Designing an antibody Fv against a cyanobacterial glutaredoxin family protein

A loop tyrosine is the landmark of this site on a glutaredoxin family protein from Cyanophyceae: in the starting design, both antibody chains gather around it. All structures and effects on binding described here come from a computer model's assessment of the interface, not from measurement.

Target sequence: MKQIIFYTKPGCHLCEGLAEKLAQVTQVEFQLEMRDITTNPQWFTRYQYEIPVLCLLENGQEKELPRFPPRMAVAKLEEKLAGYLA

Starting design: VH: QVQLVQSGAEVKKPGASVKVSCKASGYTFTKSSMHWVRQAPGQGLEWMGTIYIYAGITNYAQKFQGRVSMTRDTSTSTVYMELSSLRYEDTAVYYCARQDNDDDDEDAEYPKAYLDYWGQGTLVTVSS VL: QSVLTQPASVSGSPGQSITISCTGTSSNIGGNNYVSWYQQHPGKAPKLMIYEVSKRASGVSSRFSGSKSGNTASLTISGLQAEDEADYYCFSLAKNSKLVFGGGTKLTVL

Predicted starting complex, target first:
């Protein structure tokens, strides 16, 4: 099963929107690990101006996925995510 | 009614340190980052670094790494910038400036990265 | 680190339009929309005028506008007035969450 890391922080409305869409995905199997960047200075410095960020975790390596526009429909998001995880 | 009030002017000798304060009022202090920007006489603005208030996480410009320290005291809504091993070229006006981290725009695609309110500036003079 | 290049000075007459450029690279201006512009009158703190390339800060006249093409951001002031005489700085996000100012442009109103 593919593992996705979701870099976020409390109060990020963009992050909440992406999380809601990911919860509606049913055609792609993955596990989601939420990472609050405010708990780790390296994550904060890296991602504070980029969140929400999704990374595919494979063989101990993180690969950032392309950004999903905030208004992308869930069906389109699911299609792209299936391609990224293939 | 956002207000940033900085400590008064300082005169220091080369090799000393200076600590400038910036007291914030009129907004939720912990929902912001504070930036420090300096301006040498007759020169442009120079970004020194930032502190994320909630967690105290700092990010410094490489030029100042190892000489600058930014801290905050949430009980007094105050940010501090300390610059050590002062040189003549550190003579400048030092500004604090707020980054509002409140995400209130539904159509935003990215977090904020601009400085909407500024302190009045603190002149630091380094002379022998 | 990256340097945002601005002209040292520009001038215009009252009522004219002028444009101030800010040129960077694909790692800053060209790579994101974190461009803002600050006005500074002599002896005063800077004031935010434009953020996110083209959005006006609260209370800023519609005479001020911002745009970006490739690695160059632009601040345009229409209907130039004496009070617009000031220094103008662009500001952008660079790599590793570092931020950078342009060198500044002195606007003179003749």
């Amino acid at each position: 099963m593919k593992q996705i890391i979701f870099y976020t922080k409390p109060g990020c409305h963009l992050c909440e929107g992406l999380a809601e869409k990911l919860a509606q995905v049913t055609q792609v199997e993955f596990q989601l690990e939420m990472r609050d960047i405010t708990t780790n200075p390296q994550w904060f410095t890296r991602y504070q101006y980029e969140i929400p960020v999704l990374c595919l975790l494979e063989n101990g390596q993180e690969k950032e996925l392309p950004r999903f526009p905030p208004r992308m429909a869930v069906a389109k998001l699911e299609e792209k995510l299936a391609g990224y995880l293939a | 009614q956002v207000q940033l009030v900085q400590s008064g002017a300082e005169v220091k000798k080369p090799g000393a340190s200076v600590k400038v304060s910036c007291k914030a009022s009129g907004y939720t202090f912990t929902k912001s980052s504070m930036h420090w920007v300096r301006q040498a006489p007759g020169q442009g603005l120079e970004w020194m670094g930032t502190i994320y208030i909630y967690a105290g996480i700092t990010n410094y410009a490489q030029k100042f790494q190892g000489r600058v320290s930014m801290t905050r005291d949430t009980s007094t809504s105050t940010v501090y910038m300390e610059l050590s091993s002062l040189r003549y070229e550190d003579t400048a006006v030092y500004y604090c400036a707020r980054q509002d981290n409140d995400d209130d725009d539904e159509d935003a695609e990215y977090p904020k990265a601009y400085l909407d309110y500024w302190g009045q500036g603190t002149l630091v003079t380094v002379s022998s | 680190q990256s340097v945002l290049t601005q002209p040292a000075s520009v001038s215009g007459s009252p009522g004219q339009s002028i444009t101030i450029s800010c040129t960077g690279t694909s790692s800053n201006i060209g790579g994101n929309n974190y461009v803002s512009w600050y006005q500074q009158h002599p002896g005063k703190a800077p004031k935010l005028m434009i953020y996110e390339v083209s959005k006006r800060a609260s209370g800023v006249s519609s005479r001020f506008s911002g745009s970006k093409s490739g690695n160059t951001a632009s601040l345009t002031i229409s209907g130039l007035q004496a009070e617009d005489e000031a220094d103008y700085y662009c500001f952008s996000l660079a790599k590793n969450s570092k931020l950078v100012f342009g060198g500044g442009t002195k606007l003179t109103v003749l």

The prefixes H: and L: mark the antibody's heavy and light chains, each numbered sequentially; unprefixed residues, including H13 and L14, belong to the target. The tyrosine, Y49, meets CDR-H3, CDR-L1 and CDR-L3. CDR-H2 covers the helical residues T38 and F44, while the long, acidic CDR-H3 also reaches H13, R67 and R71. Each variant is made from, and compared with, the current lead, initially the starting design.

1. With H:Y110→D, predicted affinity falls sharply. The CDR-H3 tyrosine rests against R67, and the variant has no reliably modelled pose. Aspartate might seem a natural partner for arginine, but it is short and adds charge to an already acidic loop, either of which could be costly.

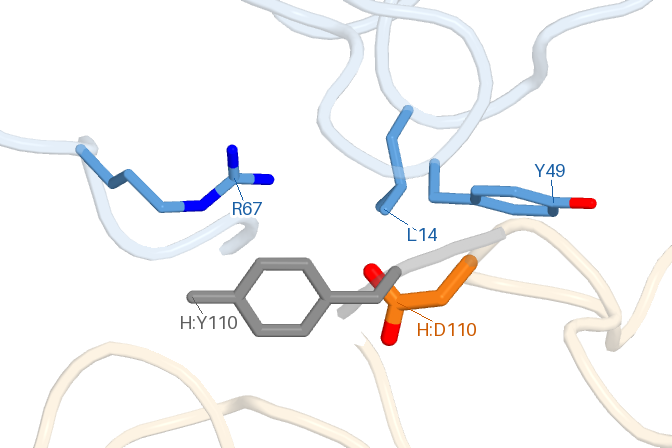
H:Y110→D near L14, Y49 and R67, with the old side chain gray, the new one orange and target residues blue. Here and below, any dashes link polar atoms that lie close in one sampled model; the text follows the consensus of the predictions, so the two can differ.

2. Together, H:T58→R and H:E109→F are predicted to destabilize the complex greatly. H:T58 in CDR-H2 only grazes T45, whereas H:E109 in CDR-H3 lies against P70 and hydrogen-bonds to R67 through its own backbone. Both replacements are bulkier and make the antibody less negative, but no dependable pose emerges to show which matters.

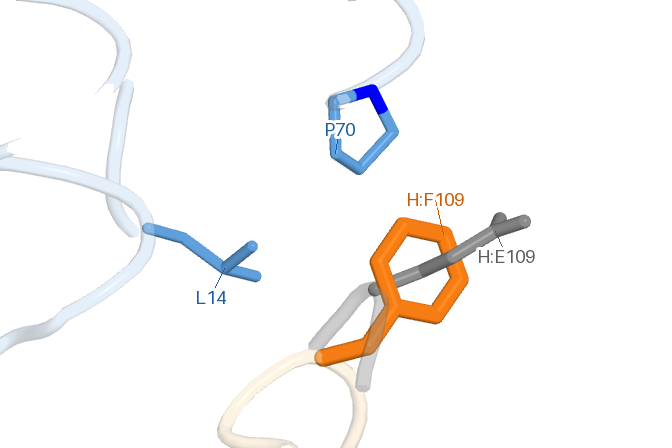
H:E109→F beside L14 and P70.

3. The variant carrying H:Y52→M and H:I57→L is far less likely to bind, by the model. Both original CDR-H2 residues press on T38 and F44, and H:I57 also touches P41. The replacements remain hydrophobic, yet the model cannot settle on a pose, suggesting that shape matters on this patch.

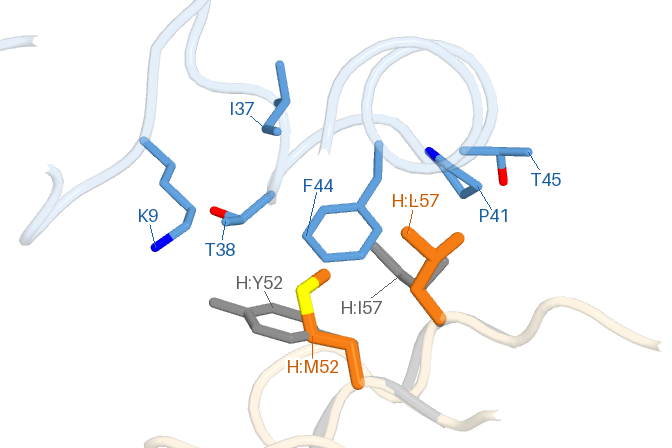
H:Y52→M and H:I57→L overlaid on the earlier pose, near T38, P41 and F44.

4. H:Y110→Q leaves predicted affinity essentially unchanged, and the lead stays. Glutamine merely brushes L14 and R67, so close aromatic packing on R67 appears dispensable. Being neutral and longer than aspartate may explain why it is tolerated.

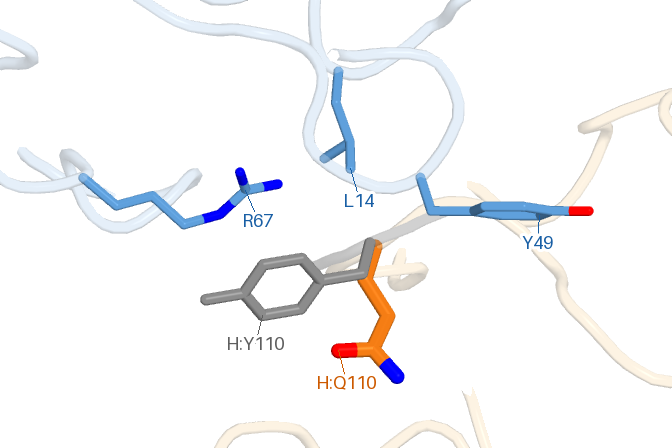
H:Y110→Q with L14, Y49 and R67.

5. The modelled interaction gets stronger with L:N96→D and L:L99→F, and both CDR-L3 mutations enter the current lead. L:D96 skims T45 as asparagine did, but L:F99 packs against Y49, which leucine hardly reached. Elsewhere, H:Y54 meets P10, H:D103 adds a hydrogen bond to the H13 side chain, and H:E106 forms a salt bridge with R71, while H:I57 leaves P41. Ring-to-ring packing is a plausible benefit, though neither mutation is tested alone.

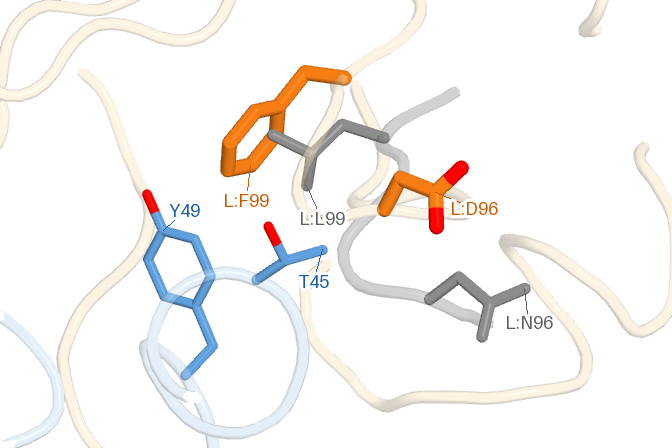
L:N96→D and L:L99→F beside T45 and Y49.

6. Combining H:I57→T with H:E109→D is expected to reduce affinity severely, and yields no trustworthy pose. Threonine offers T38 and F44 less hydrophobic surface, while aspartate keeps the charge near R67 and P70 but shortens the reach. Either change could be responsible.

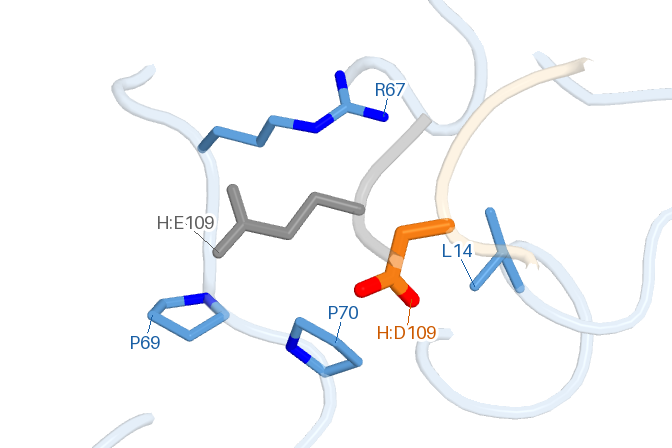
H:E109→D overlaid on the earlier pose, near R67, P69 and P70.

7. Predicted affinity drops steeply with H:Y52→R and L:L93→I. In the lead, H:Y52 contacts K9, T38 and F44, and L:L93 in CDR-L3 leans on Y49. Arginine would put positive charge near K9, and isoleucine moves a branch closer to the backbone. With the new pose uncertain, both explanations are conjecture.

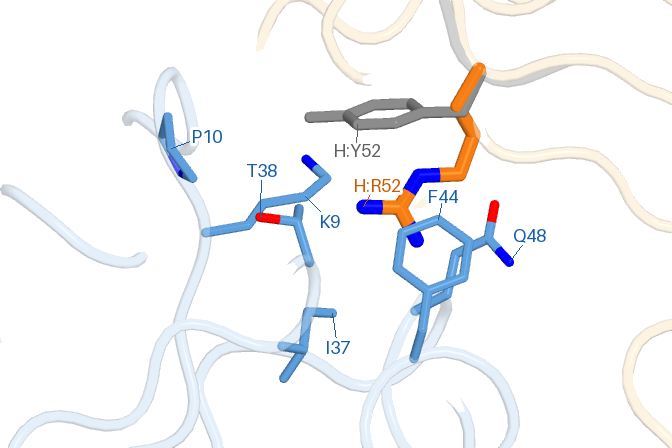
H:Y52→R overlaid on the earlier pose, near K9, T38 and F44.

8. On its own, H:Y52→L weakens the modelled interaction. Leucine keeps F44 but loses K9 and T38. The hydrogen bonds from H:D103 to H13 and the bridge from H:E106 to R71 also disappear. The broad tyrosine ring probably spans this patch better and helps seat the rest of the antibody.

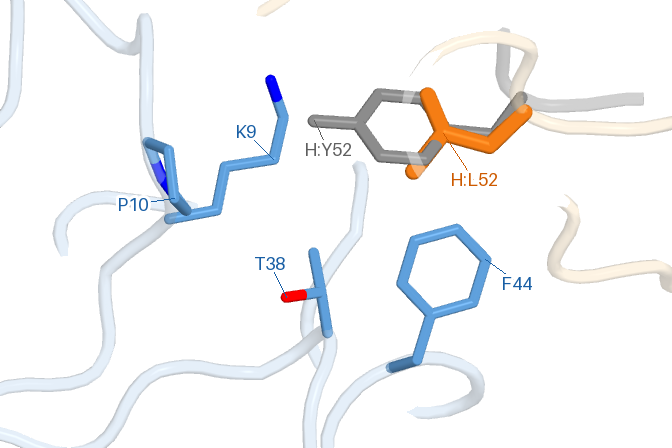
H:Y52→L among K9, P10, T38 and F44.

9. H:Y110→H is predicted to destabilize the complex. Histidine makes no lasting target contact, and the pose shifts, separating H:Y54 from P10 and breaking the hydrogen bonds between H:D103 and H13. Since glutamine is tolerated with little contact, the shift may matter more than the lost packing on R67.

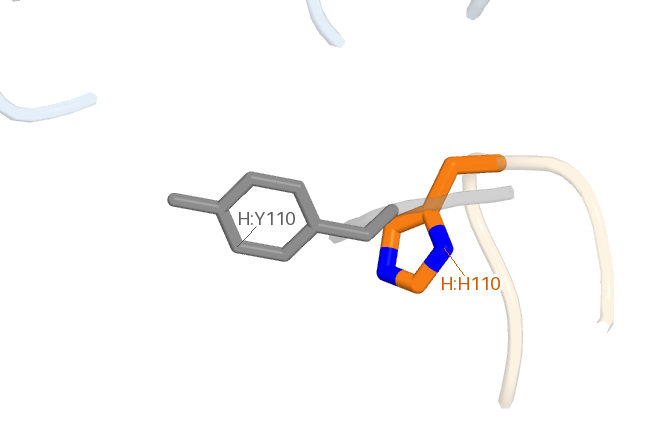
H:Y110→H, with the old binder overlaid on the new pose and no target residue close enough to draw.

10. With H:K31→S and H:D103→E, predicted affinity rises, and both mutations are carried forward. The CDR-H1 lysine only grazes H13, and serine has no steady contact. H:E103 in CDR-H3, like aspartate, packs on H13 and L14 and hydrogen-bonds to their backbone, a good setting for a carboxylate at the start of a helix. However, the bond to the H13 side chain and the H:E106 bridge to R71 are lost, so the contacts do not explain the gain.

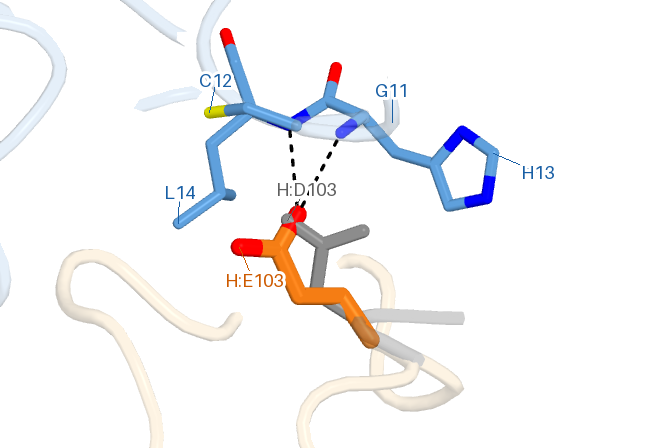
H:D103→E beside C12, H13 and L14.

11. H:Y110→F with L:F99→L makes binding much less likely, by the model. H:F110 still rests on R67, but the restored leucine scarcely reaches Y49, and H:Y52 loses K9. This fits a useful role for L:F99, although the missing tyrosine hydroxyl could also contribute.

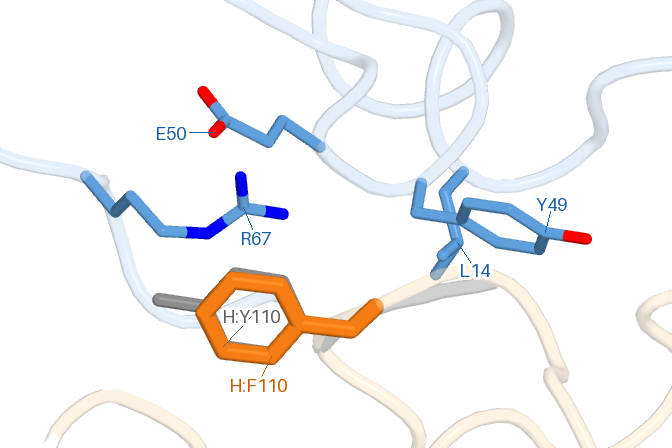
H:Y110→F near L14, Y49, E50 and R67.

12. The modelled interaction becomes far weaker with H:Q99→F and L:D96→Y, and no convincing pose is found. H:Q99 in CDR-H3 both packs on Y49 and hydrogen-bonds to it; phenylalanine's side chain cannot supply that bond. L:D96 lightly touches T45, where a large ring might not fit. The two effects cannot be separated.

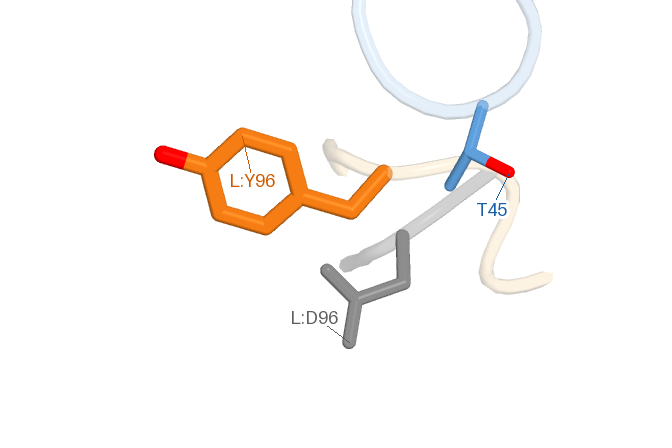
L:D96→Y overlaid on the earlier pose, beside T45.

13. L:S97→T is expected to reduce affinity. This CDR-L3 serine hydrogen-bonds to the T45 backbone and lies against Y49. Threonine touches both residues but loses the bond, perhaps because its extra methyl group turns the hydroxyl away.

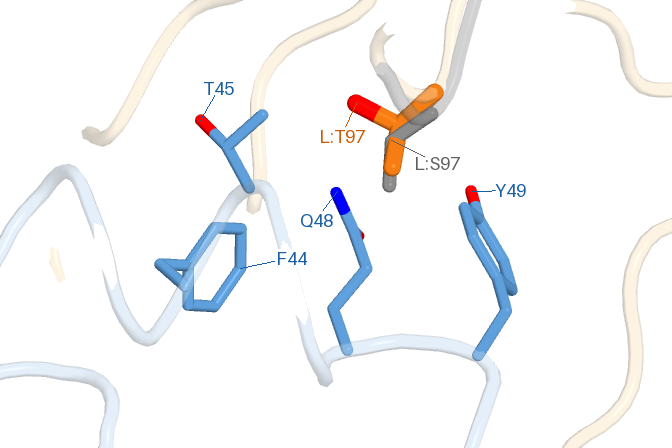
L:S97→T among F44, T45, Q48 and Y49.

14. L:Y34→R is predicted to stabilize the complex and joins the current lead. At this CDR-L1 position, arginine preserves the hydrogen bond to the Y49 backbone and exchanges packing on Y49 for a salt bridge with E50. H:E106 also regains its bridge to R71, and L:D96 settles against T45. A long, positive hydrogen-bond donor apparently suits the neighbouring carbonyl and carboxylate.

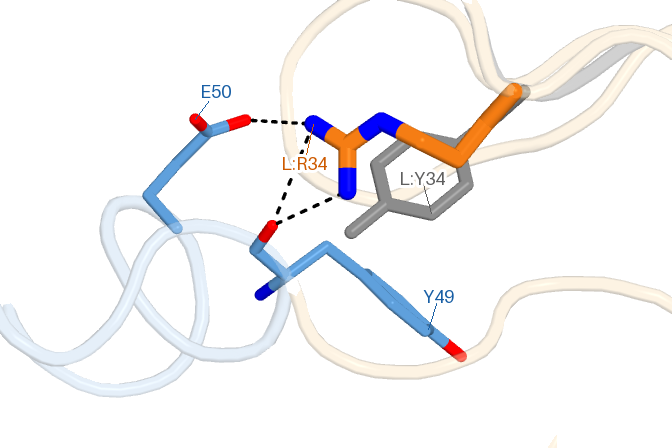
L:Y34→R beside Y49 and E50.

15. Predicted affinity falls a long way with H:H35→K and H:K112→G. Both positions, in CDR-H1 and CDR-H3 respectively, start at the fringe of Y49. H:K35 gains a hydrogen bond to it, H:G112 remains marginal, and H:Y52 picks up T38. However, H:E103 loses its bond to the H13 backbone and L:D96 loosens from T45. Burying a lysine or making CDR-H3 more flexible could outweigh the new contacts.

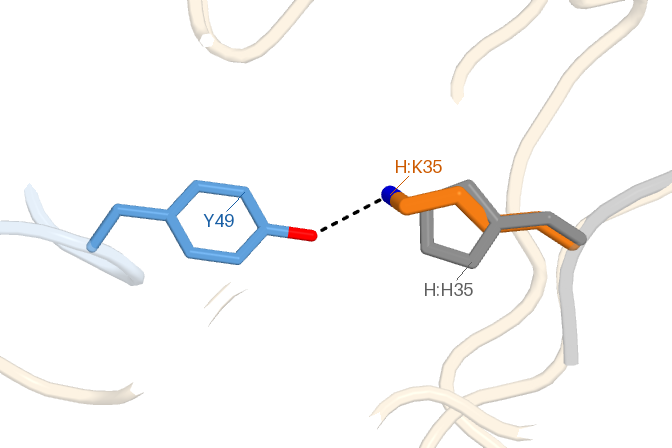
H:H35→K beside Y49.

16. H:E103→Y and H:P111→T are together expected to reduce affinity markedly. H:Y103 touches H13 and bonds to it through its own backbone, but the glutamate's bonds to the H13 and L14 backbone are gone. H:P111 packs across Y49, E50 and I51; threonine packs only on I51 and bonds to the Y49 backbone. Although H:Y52 gains T38, CDR-H3 loses contacts with R67, P70 and R71, suggesting that the carboxylate, the rigid proline or both help position the loop.

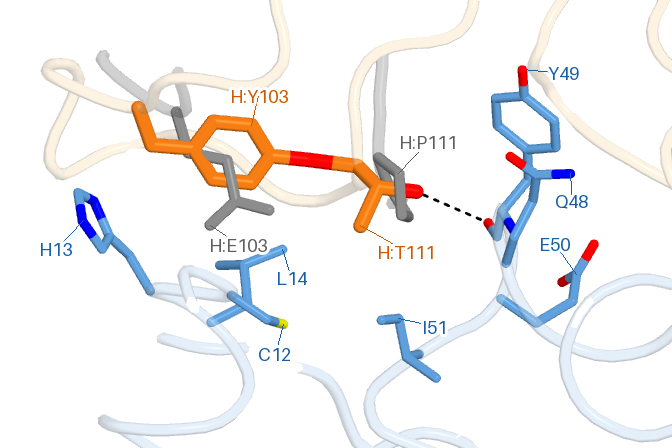
H:E103→Y and H:P111→T near H13, L14, Y49, E50 and I51.

The best design is variant 14, which carries H:K31→S, H:D103→E, L:Y34→R, L:N96→D and L:L99→F. Its interface is modelled with confidence, and its predicted affinity is far above that of the starting design.

Final design: VH: QVQLVQSGAEVKKPGASVKVSCKASGYTFTSSSMHWVRQAPGQGLEWMGTIYIYAGITNYAQKFQGRVSMTRDTSTSTVYMELSSLRYEDTAVYYCARQDNDEDDEDAEYPKAYLDYWGQGTLVTVSS VL: QSVLTQPASVSGSPGQSITISCTGTSSNIGGNNRVSWYQQHPGKAPKLMIYEVSKRASGVSSRFSGSKSGNTASLTISGLQAEDEADYYCFSLAKDSKFVFGGGTKLTVL

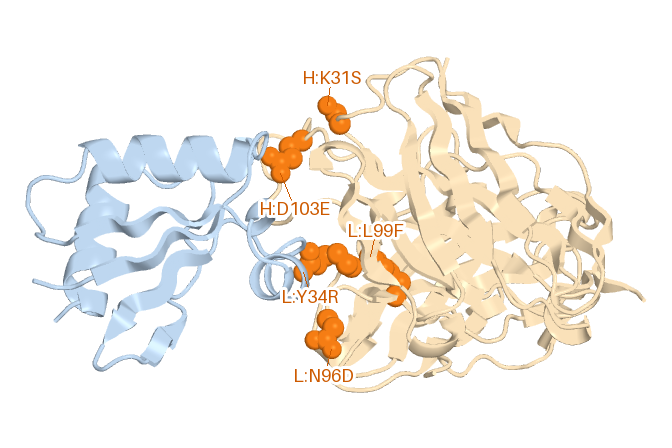
The final complex, with the target pale blue, the binder pale orange and side chains that differ from the start as orange spheres.

The predictions favor a binder that encloses Y49, with nonpolar packing from H:P111, H:A113, L:L93 and L:F99 and a hydrogen bond from H:Q99. Beside it, they favor arginine at L:34 for E50 and a small serine at L:97 for the T45 backbone. The F44 patch is best served, among the residues tried, by tyrosine at H:52 and isoleucine at H:57. The preferred CDR-H3 is acidic at particular places: H:E103 for the H13 and L14 backbone, H:E106 and H:D107 for R71, and H:E109 near R67 and P70.

The predictions argue against aspartate or histidine at H:110, where tyrosine or glutamine serves, and against leucine at H:52 or threonine at L:97. Evidence from paired mutations is less specific, but counsels caution with large rings at H:99, H:103, H:109 or L:96, lysine at H:35, and loss of the proline at H:111.